Our target is a chemotaxis phosphatase CheX-like domain-containing protein from an Acidobacteriota bacterium: MSQTTLAPGLFSEAAQQAARAVFSMMAGMDVDPLEAFEDESPRPFDGVVGLVTFNGAWIGSGMICCREPLACEISSRMLDHSRPAVDAEVLDGMGEIANMVLGNWKEIVETHTGPMTLSIPTVLWAKNFCARLGIRAPWTIQPFMIGDERLEVRVCMKKV

And here is our starting point, a 64-residue minibinder: MEIKISKLSLSEGETITIYNADGKIIVEVYVKDGKVYVKKDGIEIEMPVDDDEGIFIFDEEDFQ

Predicted structure:
């Protein structure tokens, strides 16, 4: 029964729902969605990425991407303790956020795709980079503004 | 280019591909036979086992 064609916007709408819930609950932060889009070759940036894989009825990967100042702010809010620069705790916080947002995303989309499992996140921190993990397919990108900073939820999925 | 990887979580057969704006692959990170490798410009090295914090750092000199 799993559909080869899911409803348009399922992935981006699930990302909006997941990000709103997680950032509000865990960090006390409001997220404002921007227009979602697809991209085969997202532009490189300087910053932090939390990456996961999905396996099951659909396979693929997901990521949470943002620049260093937002990564620090997220960690600071989650810990209620200022983190002025990227360090191991900021990276740990980005991994936790990736796990929670992409885990919540998985639970929402599973009602349409069928069951999947989520990996433990890998966290990357670098300059002028793009990253891909798992399959090669176009990314569905749901950007957000959190205050003056941009964050993206990206998913790249294929039906088995 | 210096790349820092924290909490690496890859299974056998999974590859992280790091690429530039032109879509050209800069670095691949993958698991083979239970060990983690980094490949750049056709040169493969085994990623050094890091401390318990799980942060791996490598740069262009590692591929000489």
């Amino acid at each position: 029964m799993s559909q080869t064609t899911l409803a348009p916007g399922l992935f981006s709408e699930a990302a909006q729902q997941a990000a709103r819930a997680v950032f509000s609950m865990m960090a006390g932060m409001d997220v404002d969605p921007l227009e979602a889009f697809e991209d085969e070759s997202p532009r490189p940036f300087d910053g932090v990425v939390g990456l996961v894989t999905f396996n099951g009825a659909w396979i693929g990967s997901g990521m949470i991407c943002c620049r260093e100042p937002l990564a620090c702010e997220i960690s600071s809010r989650m810990l209620d303790h200022s983190r002025p620069a990227v360090d191991a705790e900021v990276l740990d916080g980005m991994g936790e956020i990736a796990n929670m947002v992409l885990g919540n995303w998985k639970e929402i989309v599973e009602t349409h795709t069928g069951p999947m499992t989520l990996s433990i996140p890998t966290v990357l921190w670098a300059k002028n980079f793009c990253a891909r993990l798992g399959i090669r397919a176009p990314w569905t990108i749901q950007p957000f503004m959190i205050g003056d900073e941009r964050l993206e939820v990206r998913v790249c999925m294929k039906k088995v | 280019m210096e790349i820092k990887i924290s909490k690496l979580s890859l299974s056998e057969g999974e590859t992280i591909t790091i690429y530039n704006a032109d879509g050209k692959i800069i670095v691949e990170v993958y698991v083979k036979d239970g060990k983690v490798y980094v490949k750049k410009d056709g040169i493969e090295i085994e990623m050094p086992v890091d401390d318990d914090e799980g942060i791996f750092i490598f740069d262009e000199e590692d591929f000489q």

The site follows the target from a loop at I120 through strand residues running from T122 to L133. Nearby are A88, L91 and D92 on a helix, and S41 in another loop. Every structure and binding outcome here is computed rather than measured.

We make each design from the best so far, our baseline, and compare the two. Mutations are always in the binder.

We begin with I to L at position 3, E to F at 14 and Y to F at 19. The starting binder has no reliable placement on the target, so we cannot say what these residues touch. With the mutations in place, predicted binding is about the same. The placement stays uncertain, and we keep the starting sequence.

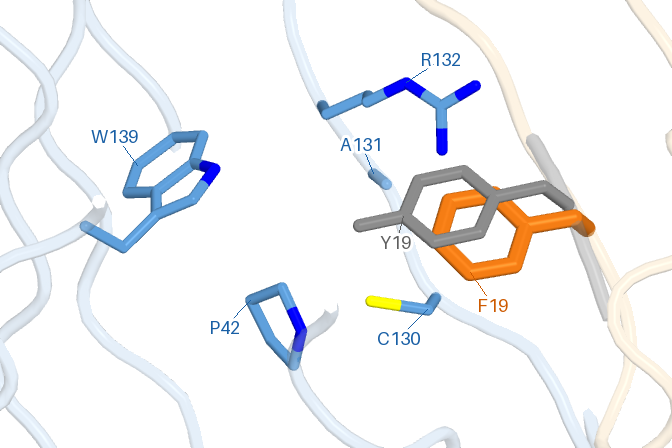
Y to F at position 19 near target C130, A131 and R132, with the old side chain gray, the new one orange and the target blue. Only one of the repeated predictions is pictured each time, with dashes for its possible hydrogen bonds; the text counts only contacts that most of the models share.

Next comes I to V at position 3 alone, again with no known contacts. Applied to the baseline, it is predicted to be roughly neutral. Trimming one carbon leaves the placement unresolved, so the baseline stands.

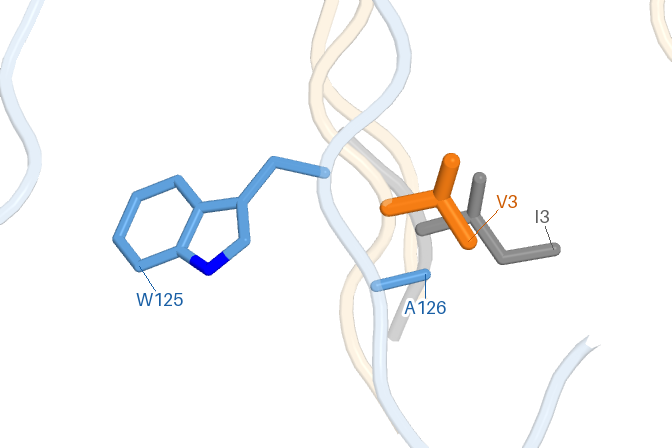
I to V at position 3, with target W125 and A126.

Now we try S to K at position 6, in the first strand of this still unplaced binder. As a result, predicted affinity increases. K6 lies against the target's A88 and L91, forms a salt bridge with D92, and makes a backbone hydrogen bond with V123. Lysine seems to fit because its hydrocarbon stem can cover nonpolar residues while its charged tip reaches the aspartate. This becomes our baseline.

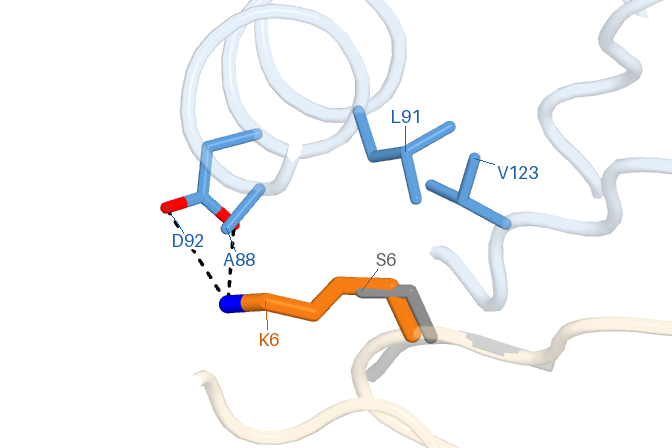
S to K at position 6, with target A88, L91, D92 and V123.

Consider K to D at position 4, where the lysine rests on the target's W125 and hydrogen-bonds to it, backbone to backbone. This yields a binder predicted to grip far less firmly. It no longer has a dependable placement at all. A short, charged aspartate probably covers the tryptophan ring poorly, and it also tends to disfavor strands. We keep K4.

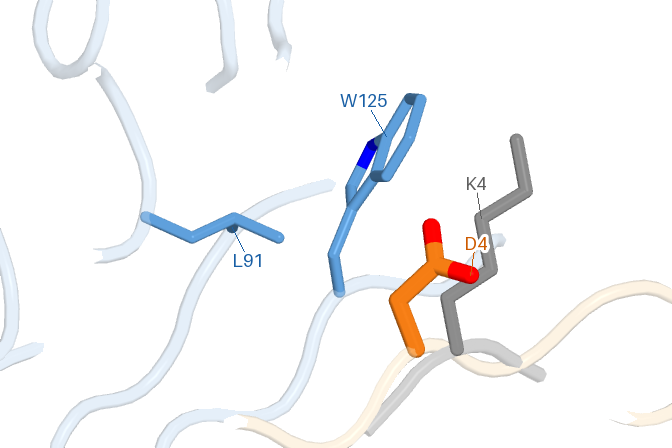
K to D at position 4, with target L91 and W125.

Then we have K to N at position 7, a loop residue that only brushes the target from I120 to V123. With asparagine in place, the binder is predicted to bind better. N7 grazes D92, P121 and T122, and its neighbor K6 now also presses against D92. Perhaps the smaller residue lets K6 settle in. We carry N7 forward.

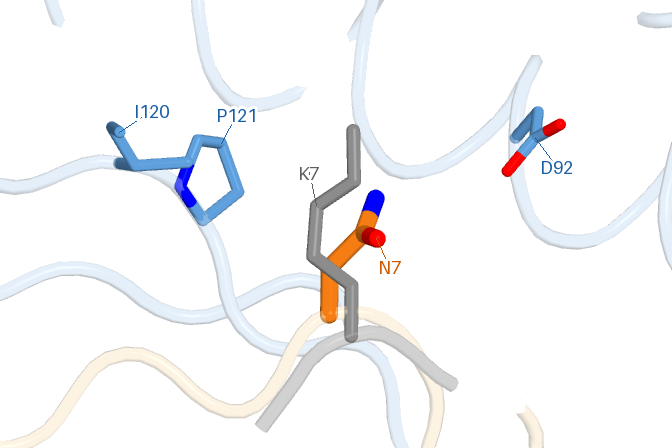
K to N at position 7, with target D92, I120 and P121.

The next design combines K to A at position 6, N to R at 7, G to D at 54 and E to K at 61. K6 holds the target's helix, N7 touches only lightly, and the other two make no lasting contact. Applied to the baseline, the set is predicted to disfavor binding. A6 retains L91 and the V123 backbone bond but loses A88 and D92, while R7 takes up a salt bridge to D92. Moving the charge may not replace the lysine's packing, though four mutations blur the cause. We keep none.

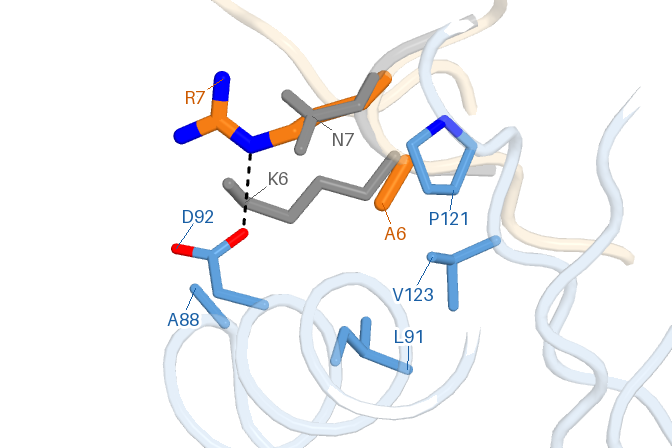
K to A at position 6 and N to R at 7, with target A88, L91 and D92.

In the second strand, we try I to W at position 18, which sits against the target's F129. Predicted affinity falls sharply. W18 touches both L124 and F129, and binder I16 gains L124, but T17 loses its packing on the target's R132 and Y19 its packing on A131. The bulky ring likely pushes the strand out of position, so I18 stays.

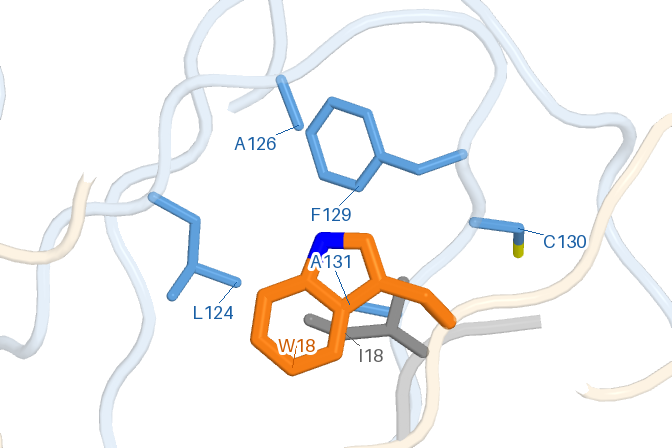
I to W at position 18, with target L124, F129 and A131.

Next door is Y to K at position 19. The tyrosine covers the target's C130, A131 and R132 and bonds to the C130 backbone. This mutation yields a binder expected to hold far more weakly. The backbone bond survives, but the packing goes, and K19 puts a positive charge beside R132. Binder T17 and A21 also lose their packing on R132 and P44. Repulsion and the missing ring probably both contribute, and we keep Y19.

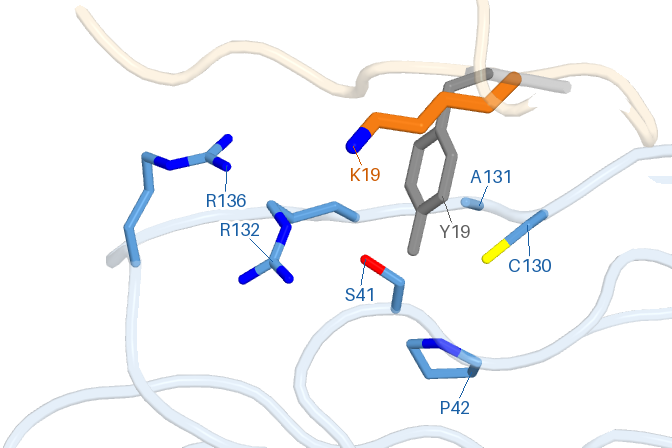
Y to K at position 19, with target C130, A131 and R132.

Now take E to L at position 14, G to S at 23 and E to L at 53. E14 skims the target's T53, N55 and L133, G23 has no persistent contact, and binder E53 leans on A88. With these in place, the binder is predicted to bind worse. Neither leucine engages the target, and S23 just reaches S41. Binder S9 loses a hydrogen bond to I120, and I16 loses L51 and L133. Added hydrophobicity apparently finds nothing to cover, but we cannot single out a cause. The baseline is unchanged.

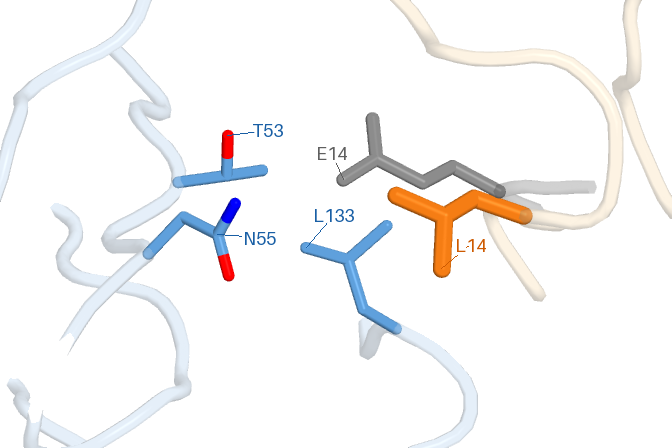
E to L at position 14, with target T53, N55 and L133.

We move to K to H at position 4, T to I at 15, I to L at 16 and G to N at 23. K4 lies on the target's W125, T15 brushes R132 through G134, I16 contacts L51, T122 and L133, and G23 has no steady partner. Applied to the baseline, these are predicted to favor binding. H4 preserves both W125 interactions, and I15 remains peripheral. L16 now spans L124 and L133, and N23 hydrogen-bonds to S41. Either new contact could help, but none of the mutations is tested alone. We adopt all four.

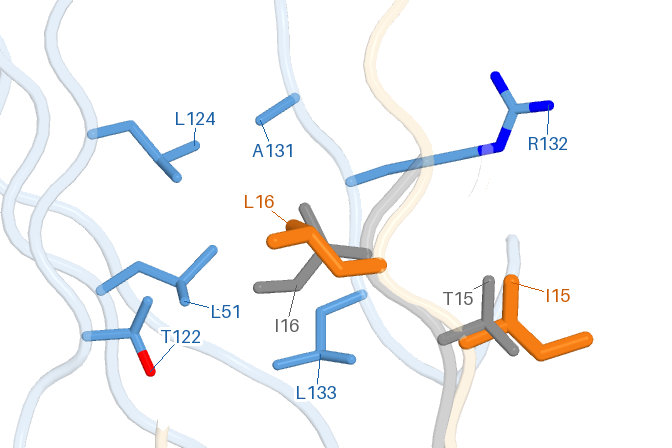
I to L at position 16 and T to I at 15, with target L124, R132 and L133.

Here are I to N at position 5, K to E at 6, I to Q at 15 and L to E at 16. I5 and L16 share the target's L124, L16 also meets L133, K6 pairs with D92, and I15 sits at the fringe. As a result of these mutations, computed affinity drops steeply. The binder's placement becomes unreliable again. Polar groups against leucines and a negative charge near D92 are all plausible causes, and we discard the set.

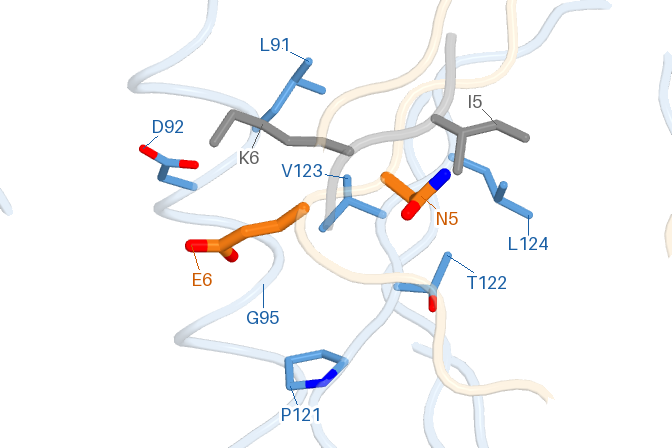
K to E at position 6 and I to N at 5, with target L91, D92 and L124.

Then comes F to Y at position 56, which has no regular contact with the target. It yields a binder predicted to grip about as firmly. Y56 stays off the interface too, which presumably explains why the hydroxyl matters little. We retain F56.

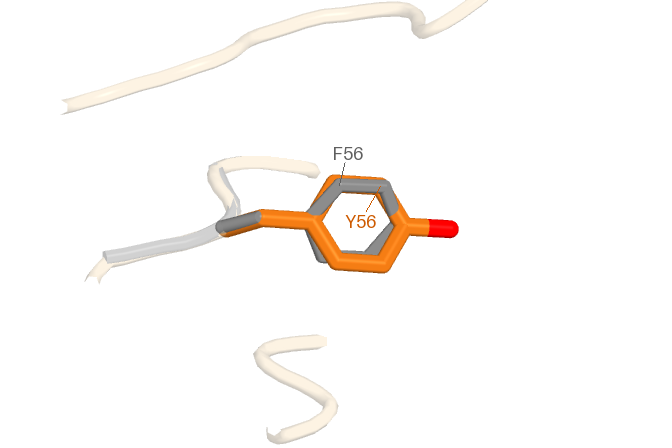
F to Y at position 56, with no target residue close enough to draw.

Our next mutations are M to L at position 1, I to Q at 15 and I to N at 18. M1 grazes the target's A126, K127 and F129, I15 is marginal, and I18 rests on F129. With these in place, predicted binding is much worse. L1 and Q15 touch only lightly, and N18 merely skims F129 and its surroundings. Binder S9 gains a hydrogen bond to T122, but T17 stops packing on R132. The polar residue at 18 is the likeliest cause, though it is not isolated. We leave these behind.

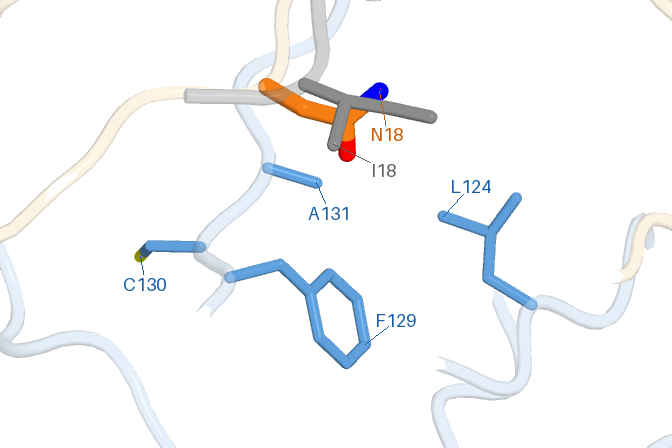
I to N at position 18, with target L124, F129, C130 and A131.

Look now at M to Q at position 1, S to K at 9 and E to D at 14. M1 and E14 make glancing contacts, while S9 sits on the target's I120 and hydrogen-bonds to I120 and T122. Applied to the baseline, the trio is predicted to be about neutral. K9 gives up the I120 bond but keeps the rest, D14 packs against L133, and Q1 brushes K127. These loop positions seem tolerant, or small effects cancel. The baseline remains.

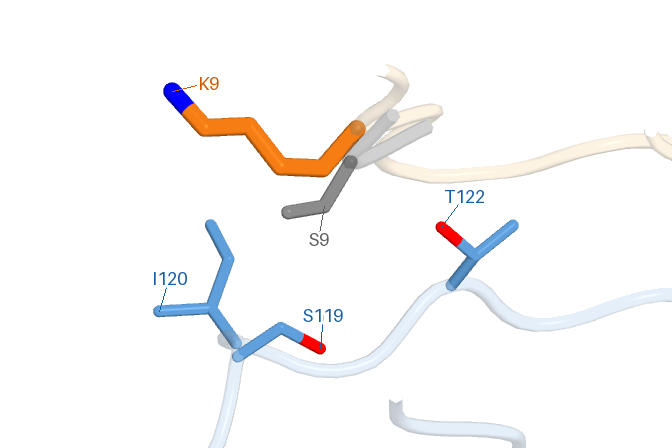
S to K at position 9, with target S119, I120 and T122.

We turn to L to I at position 10, I to M at 18 and Y to M at 37. L10 contacts the target's L133, I18 contacts F129, and Y37 has no stable partner there. As a result, modelled affinity rises. Each new residue keeps its predecessor's role. Elsewhere, binder E14 settles on L133 and I26 on F129, while I3 leaves A126. Flexible, nonpolar methionine may suit position 18 where tryptophan seems too large and asparagine too polar, but the credit belongs to the set. It becomes the baseline.

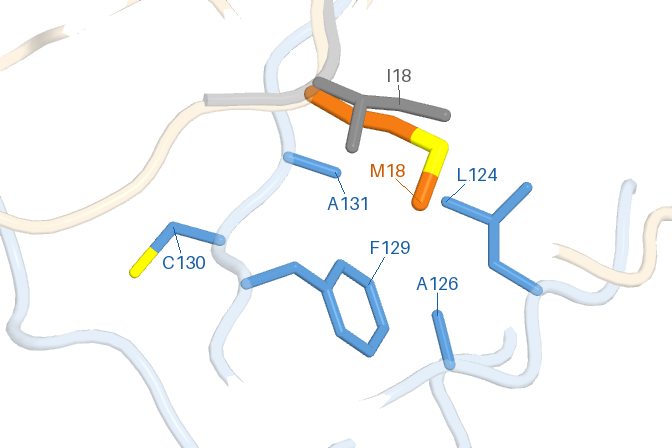
I to M at position 18, with target L124, F129 and A131.

In the third strand, we try I to E at position 26, which now lies against the target's F129. This yields a binder predicted to grip less firmly. E26 loses that contact, and binder T17 and Y19 both stop packing on R132. A carboxylate is probably a poor partner for the aromatic ring, so we keep I26.

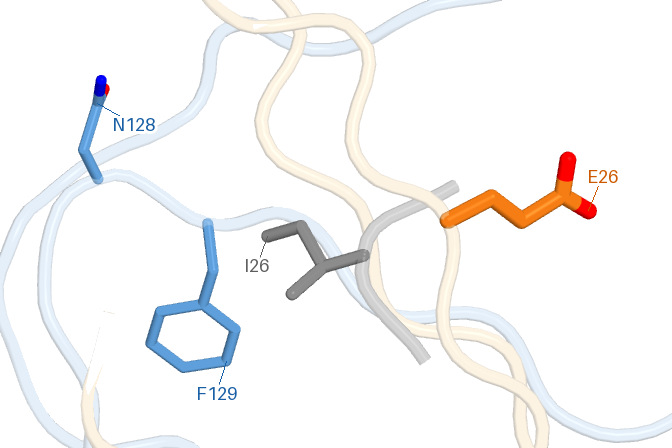
I to E at position 26, with target N128 and F129.

We return to position 6 with K to T, replacing the residue that meets the target's A88, L91, D92 and V123. With threonine in place, the binder is predicted to bind worse. Only the V123 backbone bond remains, and binder E53 loses A88 as well. Like serine and alanine, threonine seems to lack the reach and charge for this helix. K6 stays.

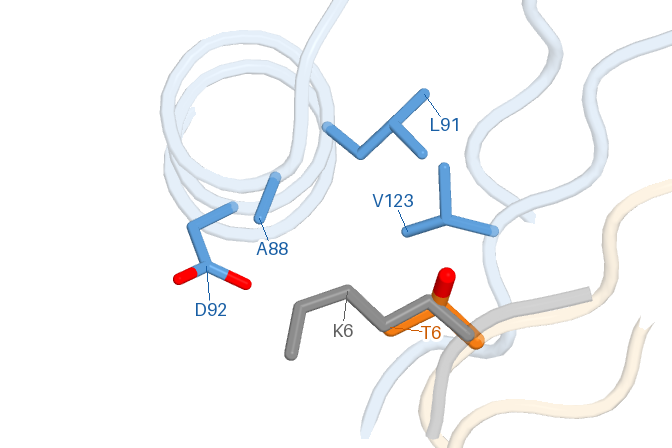
K to T at position 6, with target A88, L91, D92 and V123.

Our best design, then, is the one that introduced I10, M18 and M37, on top of H4, K6, N7, I15, L16 and N23. It is predicted to bind far better than the start, with a confidently modelled interface: MEIHIKNLSISEGEILTMYNADNKIIVEVYVKDGKVMVKKDGIEIEMPVDDDEGIFIFDEEDFQ

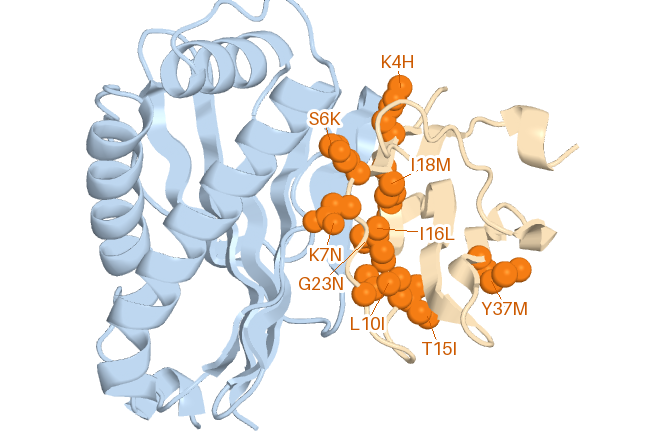
The final complex, with the target pale blue, the binder pale orange and side chains that differ from the start as orange spheres.

So what does this target want? The predictions favor two binder strands making backbone hydrogen bonds, from positions 4 and 6 to the target's W125 and V123, and from 17 and 19 to R132 and C130. They favor lysine at 6 for A88, L91 and D92, a small polar asparagine beside it, histidine or lysine at 4 over W125, and tyrosine at 19 across C130 to R132. Medium-sized nonpolar side chains at 5, 10, 16, 18 and 26 cover L124, F129 and L133, and asparagine at 23 can reach S41.

They argue against aspartate at 4, short or acidic residues at 6, a large ring at 18, positive charge at 19 beside R132, and polar or charged groups facing the target's leucines and F129.